Substitutions in a nanobody against a Bacteroidales excisionase family protein

The target is an excisionase family DNA binding domain-containing protein from Bacteroidales, possibly a single domain of it.

Target sequence: MMNRCRNFMEIIPERLYSVSEAARLLDVHRCTIYTYISLSERPLPFIRLLQSDRLSFQGTDLIAFKSAGLPKKGRKRK

Starting nanobody, numbered sequentially rather than by an antibody scheme: QVQLVESGGGLVQAGGSLRLSCAASGINSIILEMAWYRQDPGKQRALVARILNGGTTYYDDSVKGRFTISRDNAKNTVHLQMNSLKPEDTAVYYCNAFLLSNMKSYWGQGTQVTVSS

Predicted structure:
């Protein structure tokens, strides 16, 4: 029974996730994460490390964002 | 070019209030985060408060309940309302803005806050 139904997509509330990890957990492309943080209505909250431009996401925020339904990604025609 | 200009600093008695403002110009991007940092002599800049483009805020524990950060996205302006000021709040305060377009942040020149006992 061990590892038969591993839930690699389980979001741990207390954990911090990178952009790449958040994209995998939400099943979206990395660029969609940048769209989510830029939304005007319901942006995905992020943590910026002190004096750094790197982003992290708290598991509780990812859970709440996913539970509310993933927004449709804005799209621009080429 | 992006420029941040702080204002509202000065000398105030302990227990008093100040309101810092920072206006960002040359912005052609969403500002994902605006923040206030402070710098004490001989120390590195430390986060005081930050606010995301959706309104989520964070405060350093030492200022919770006394300081309030707010932003006006239409004017690309951030404010720090500083109440119940203490001599320990004396520092140079810097504005920082983090932009979506290049995922980089920019700094203002700083404004001095001095709290006398």

All structures and effects on binding described here come from computer prediction, not from experiments.

Problem: The starting design is the first baseline. Its Phe98, in CDR3, rests against the target's Phe46, Arg48, Asp53 and Leu55. What does Phe98 to Leu do?

Solution: The substitution is predicted to be harmful. The variant cannot be placed on the target reliably, so its contacts are unknown. Leucine is hydrophobic too, but probably lacks the broad aromatic face needed to span this patch.

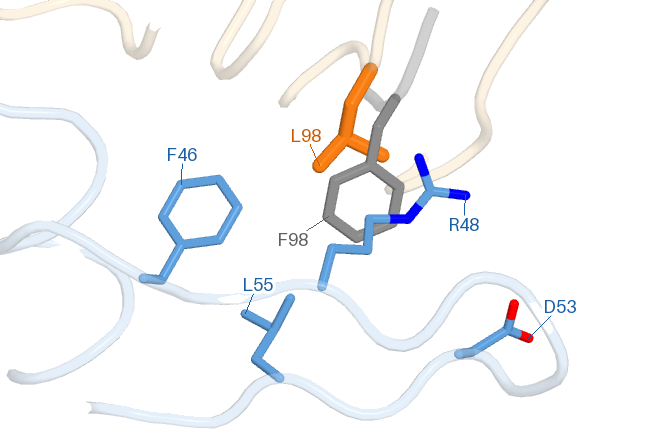
Phe98 to Leu, with the old side chain in gray, the new one in orange, and target Phe46, Arg48, Asp53 and Leu55 in blue. Dashes in these pictures mark polar contacts in a single prediction; the description keeps to bonds found in a majority of the models.

Problem: Lys104, also in CDR3, only grazes the target's Asp53. How does Lys104 to Arg fare?

Solution: Predicted binding is essentially unchanged. Arginine keeps the positive charge and the same marginal contact, forming no salt bridge. The baseline retains lysine.

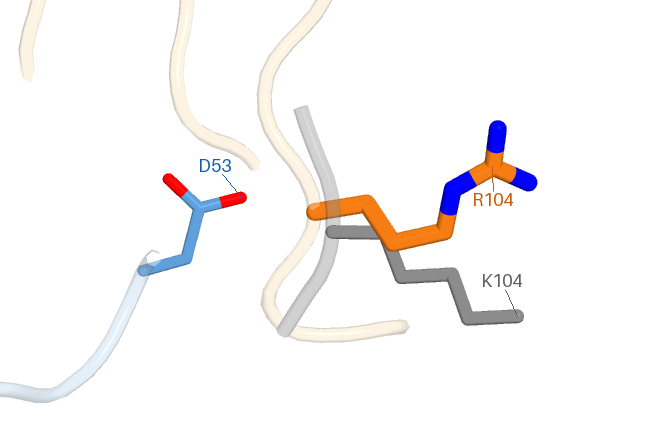
Lys104 to Arg, shown with target Asp53.

Problem: In CDR2, Arg50 lightly brushes the target's Phe46, Ile47 and Arg48. What follows from Arg50 to Val?

Solution: Predicted binding is reduced. Valine makes no lasting contact with the target, which suggests that arginine's long reach matters more than its light touch implies.

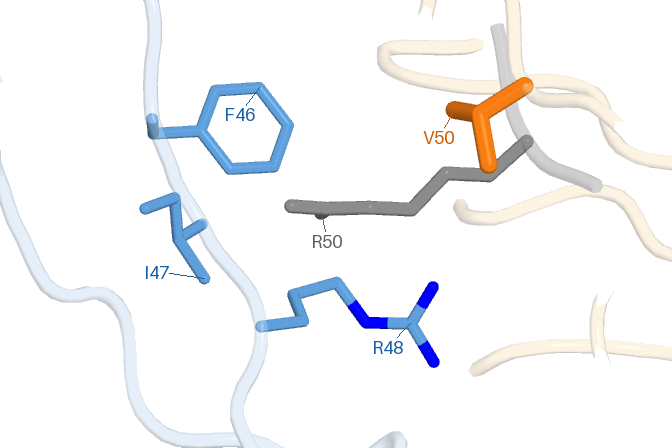
Arg50 to Val, shown with target Phe46, Ile47 and Arg48.

Problem: Ile30, in CDR1, has only a faint contact with the target's Ser38. What is the effect of Ile30 to Arg?

Solution: This is predicted to be harmless, but no real gain. Arginine forms a hydrogen bond to the backbone of Ser38, which may merely replace bonds to water. Ile30 stays.

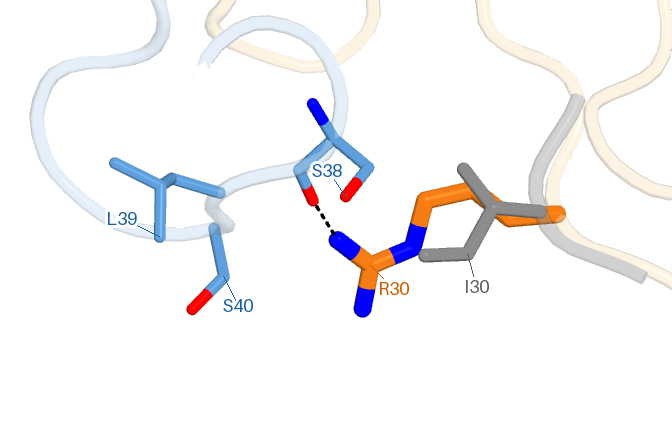
Ile30 to Arg, shown with target Ser38, Leu39 and Ser40.

Problem: Arg50 just reaches the target's stretch from Phe46 to Arg48. What happens when the charge is reversed by Arg50 to Asp?

Solution: The change is predicted to be harmful, and no dependable binding arrangement emerges. A negative charge might seem suited to the target's Arg48, but aspartate, like valine, is short and probably cannot do what arginine does here.

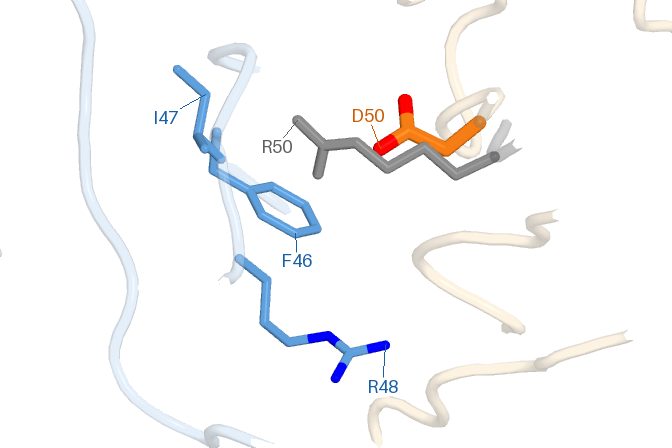
Arg50 to Asp, shown with target Phe46, Ile47 and Arg48.

Problem: Of the target residues that Arg50 skims, Phe46 and Ile47 are hydrophobic. How does Arg50 to Ile compare with the baseline?

Solution: Predicted binding is greatly reduced, again without a trustworthy placement. All three replacements lose arginine's length and positive charge, so either could be what matters. Why isoleucine fares especially badly is unclear.

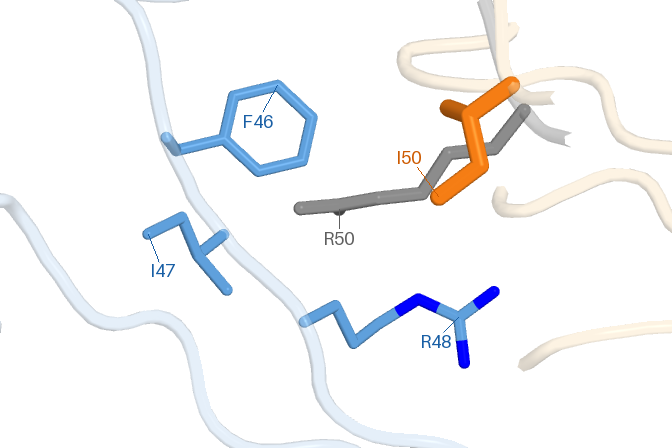
Arg50 to Ile, shown with target Phe46, Ile47 and Arg48.

Problem: The nanobody's Asn53, in CDR2, sits at the fringe of the target's Ser38, Leu39 and Pro43. What does Asn53 to Arg bring?

Solution: Predicted binding is improved, and this variant becomes the baseline. Arginine lies against Ser38 and Ser40 and hydrogen bonds to the backbone of Ser38 and Leu39, where a target helix ends. Helix ends expose carbonyl oxygens that suit arginine, and the larger side chain probably also closes a gap.

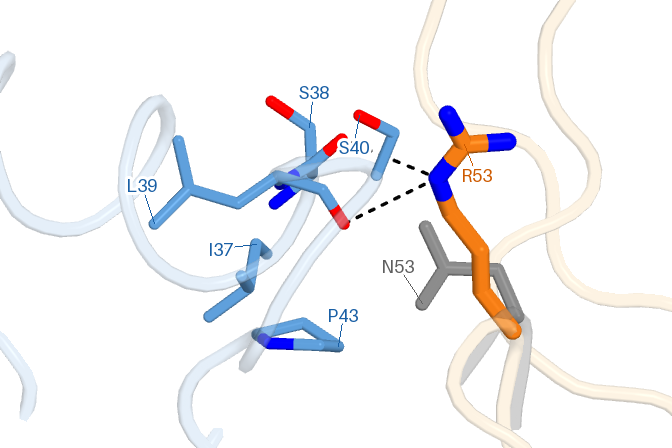
Asn53 to Arg, shown with target Ile37, Ser38, Leu39, Ser40 and Pro43.

Problem: Arg53 now bonds to the target backbone at Ser38 and Leu39 and leans on Ser38 and Ser40. What comes of Arg53 to Leu?

Solution: The swap is predicted to be harmless, leaving the design about level. Leucine gives up the hydrogen bonds but still presses against Ser38. Those bonds therefore seem dispensable, and close packing may be what both residues offer over asparagine. The baseline keeps Arg53.

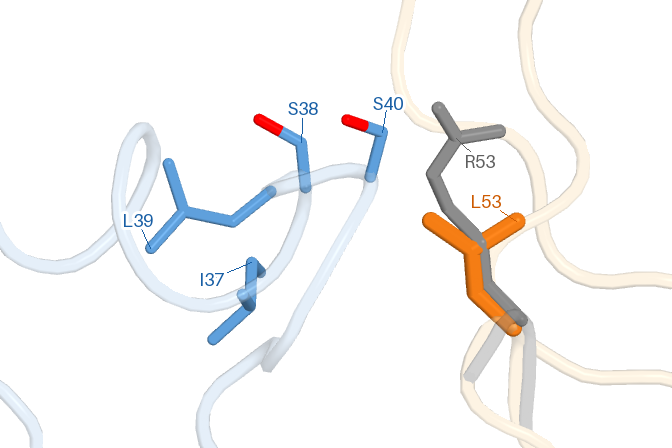
Arg53 to Leu, shown with target Ile37, Ser38, Leu39 and Ser40.

Problem: Gly54, in CDR2, makes a glancing contact with the target's Pro43. What is the result of Gly54 to Glu?

Solution: It is predicted to be harmful. Glutamate settles against Pro43, and the nanobody's Ser105 gains hydrogen bonding to the target's Asp53, but Arg53 loses its bond to the backbone of target Leu39. A side chain here may nudge CDR2 out of position.

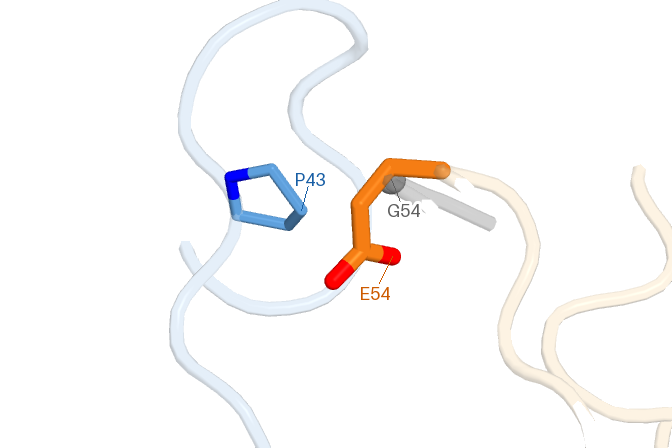
Gly54 to Glu, shown with target Pro43.

Problem: The baseline's Arg53 engages the target's Ser38, Leu39 and Ser40. How does the design respond to Arg53 to Glu?

Solution: Predicted binding is sharply reduced. Glutamate leaves those residues and forms a salt bridge with the target's Arg77, while the nanobody's Ile30 meets Arg77 and Lys78 and bonds backbone to backbone with the latter. Unlike arginine or leucine, a carboxylate is probably repelled by the carbonyls at the helix end, and contacts with the target's tail do not compensate.

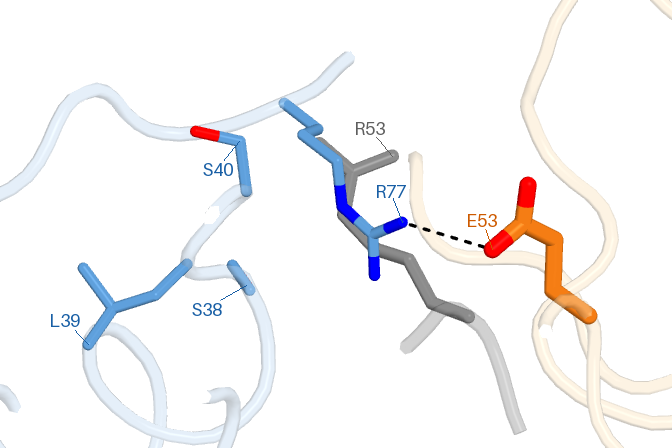
Arg53 to Glu, shown with target Ser38, Leu39, Ser40 and Arg77.

Problem: Leu32, in CDR1, nestles against the target's Ile37, Ser38 and Phe46. What does Leu32 to Phe do?

Solution: This substitution is predicted to be very harmful, and the variant finds no convincing position on the target. Leucine probably fills the available space already, leaving no room for a rigid ring.

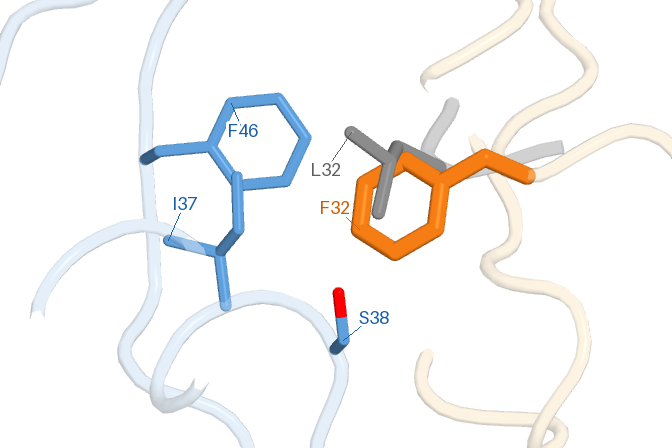
Leu32 to Phe, shown with target Ile37, Ser38 and Phe46.

Problem: Lys104 offers a positive charge in marginal contact with the target's Asp53. What happens with Lys104 to Asn?

Solution: Predicted binding is about unchanged, although asparagine has no consistent contact with the target. With lysine, arginine and asparagine performing alike, the position seems to contribute little. Lysine remains.

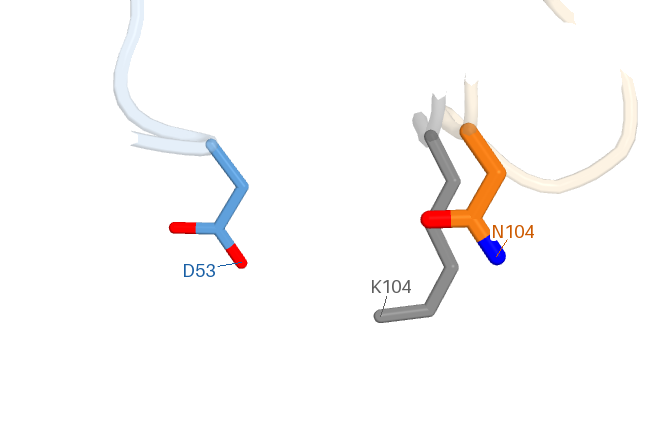
Lys104 to Asn, shown with target Asp53.

Problem: Leu100, in CDR3, lies against the target's Ser38. How does Leu100 to Met turn out?

Solution: The exchange is predicted to be harmless, with no clear benefit. Methionine, similar in size and also hydrophobic, keeps the Ser38 contact. The nanobody's framework Tyr37 loses touch with the target's Leu50, at no evident overall cost. Leu100 is retained.

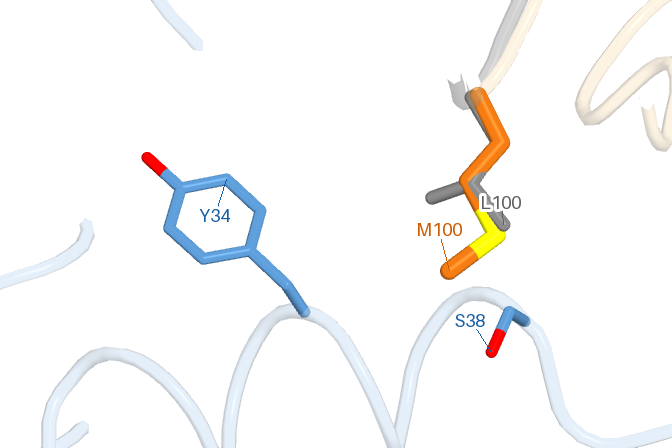
Leu100 to Met, shown with target Tyr34 and Ser38.

Problem: The nanobody's Tyr58, in CDR2, has no persistent contact with the target. What is the effect of Tyr58 to Phe?

Solution: Predicted binding is practically unchanged. Phenylalanine does not engage the target either, and the missing hydroxyl appears unimportant. The baseline stays as it is.

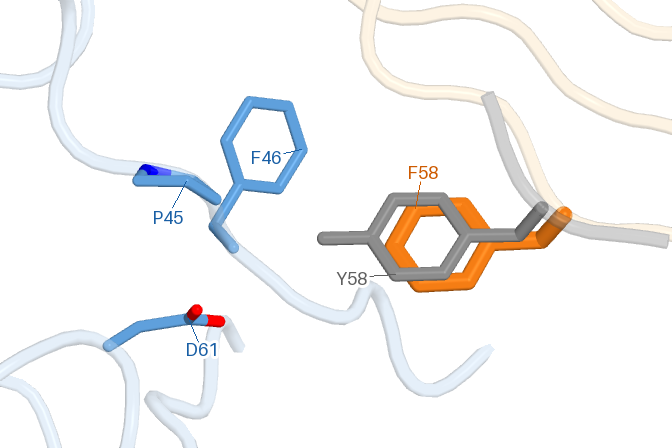
Tyr58 to Phe, shown with target Pro45, Phe46 and Asp61.

Problem: Starting again from that tyrosine, with no stable target partner, what does Tyr58 to Ile do?

Solution: This one is predicted to be harmful. Isoleucine also makes no regular contact, so the contacts do not explain the loss. Its branching close to the backbone may disturb neighboring nanobody residues.

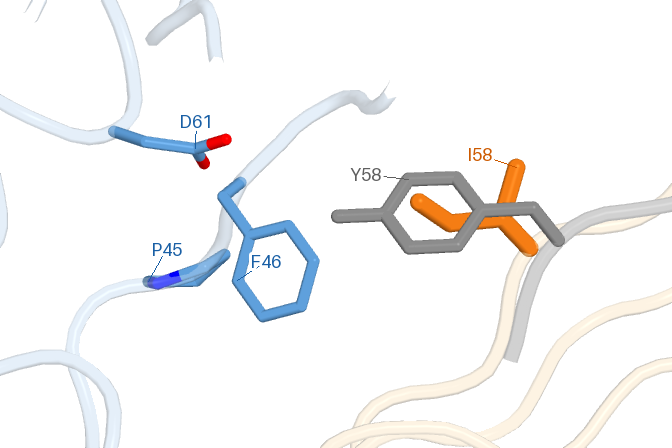
Tyr58 to Ile, shown with target Pro45, Phe46 and Asp61.

Problem: Gly54 only just meets the target's Pro43. How does a hydrophobic substitution, Gly54 to Ile, fare?

Solution: Predicted binding is reduced. Isoleucine contacts Pro43, and the nanobody's Ser105 again gains hydrogen bonding to target Asp53. However, the nanobody's Leu52 parts from target Pro45, and its Arg53 from target Ser40. Since charged and hydrophobic side chains both unsettle their neighbors, the loop probably needs glycine's small size or backbone freedom.

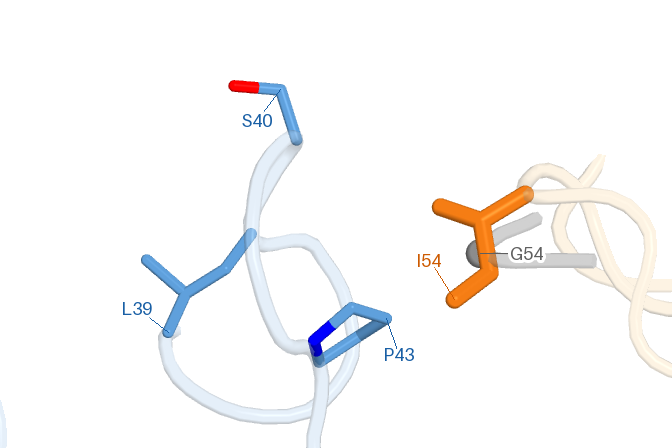
Gly54 to Ile, shown with target Leu39, Ser40 and Pro43.

Problem: Thr56, in CDR2, makes no sustained contact with the target. What comes of Thr56 to Asn?

Solution: The substitution is predicted to be helpful and joins Arg53 in the baseline. Asparagine lightly touches the target's Pro45, and the nanobody's distant Gln44 gains a hydrogen bond to target Gln51. So slight a local contact hardly explains the gain, which may reflect a small shift in how the nanobody sits.

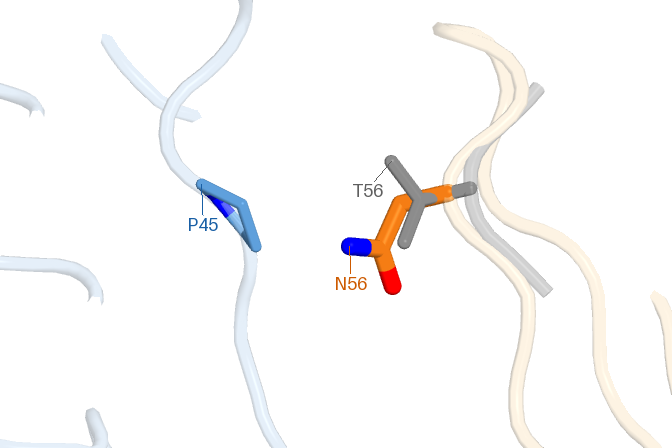
Thr56 to Asn, shown with target Pro45.

Problem: With Asn56 in place, the nanobody's Tyr58 still has no firm hold on the target. What does Tyr58 to Arg do?

Solution: Predicted binding is improved, and Arg58 is carried into the baseline. It lies along the target's Ile47 and hydrogen bonds to the target's Gln58. A long, flexible chain with a polar tip can apparently reach partners that tyrosine, phenylalanine and isoleucine miss.

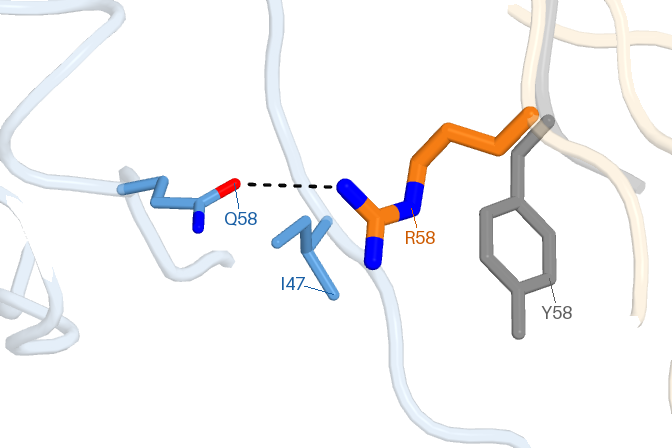
Tyr58 to Arg, shown with target Ile47 and Gln58.

Problem: In the current baseline, Phe98 covers the target's Phe46, Arg48 and Leu55. What is the result of Phe98 to His?

Solution: The change is predicted to be harmful, so Phe98 stays. Histidine keeps the contact with Arg48 but loses Phe46 and Leu55. Its ring is smaller and more polar. Taken with the leucine result, this suggests that the site needs a side chain that is both large and flat, as well as hydrophobic.

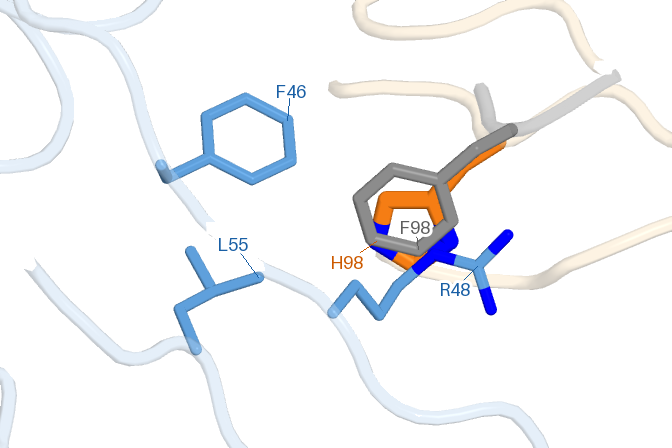
Phe98 to His, shown with target Phe46, Arg48 and Leu55.

The best design overall combines Asn53 to Arg, Thr56 to Asn and Tyr58 to Arg, all in CDR2. Its predicted binding is greatly improved over the start, and its interface is modelled with confidence.

Final sequence: QVQLVESGGGLVQAGGSLRLSCAASGINSIILEMAWYRQDPGKQRALVARILRGGNTRYDDSVKGRFTISRDNAKNTVHLQMNSLKPEDTAVYYCNAFLLSNMKSYWGQGTQVTVSS

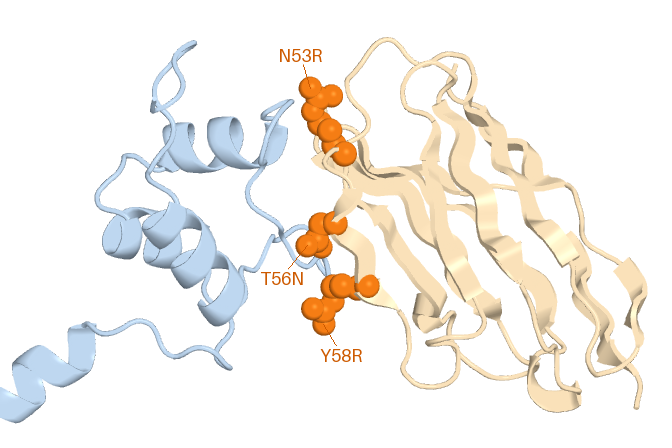
The whole final complex, with the target in pale blue, the nanobody in pale orange and the side chains that differ from the start as orange spheres.

The predictions favor a binder that surrounds the target's Phe46 with well-fitted hydrophobic groups, here the nanobody's Leu32, Leu52 and Phe98. The target's Arg48 takes polar partners: a salt bridge from Glu33 and a hydrogen bond from Asn96. At the margins, the nanobody's Tyr37 and Trp107 cover target Leu50, Met103 meets target Tyr34, and Leu100 meets target Ser38. Of these nanobody positions, only 32, 98 and 100 are tested by substitution.

In CDR2, the predictions favor reach. Arginine is preferred at position 50, where in the final model it bonds to the backbone of target Phe46, and at 58, where it reaches target Ile47 and Gln58. Position 53 suits arginine or leucine against target Ser38, position 54 suits glycine, and position 56 suits asparagine beside target Pro45. Nanobody positions 30, 100 and 104 tolerate the changes tried.

The predictions argue against a bulky ring at nanobody position 32, short side chains at 50, a negative charge at 53, added bulk at 54, isoleucine at 58, and anything smaller or more polar than phenylalanine at 98.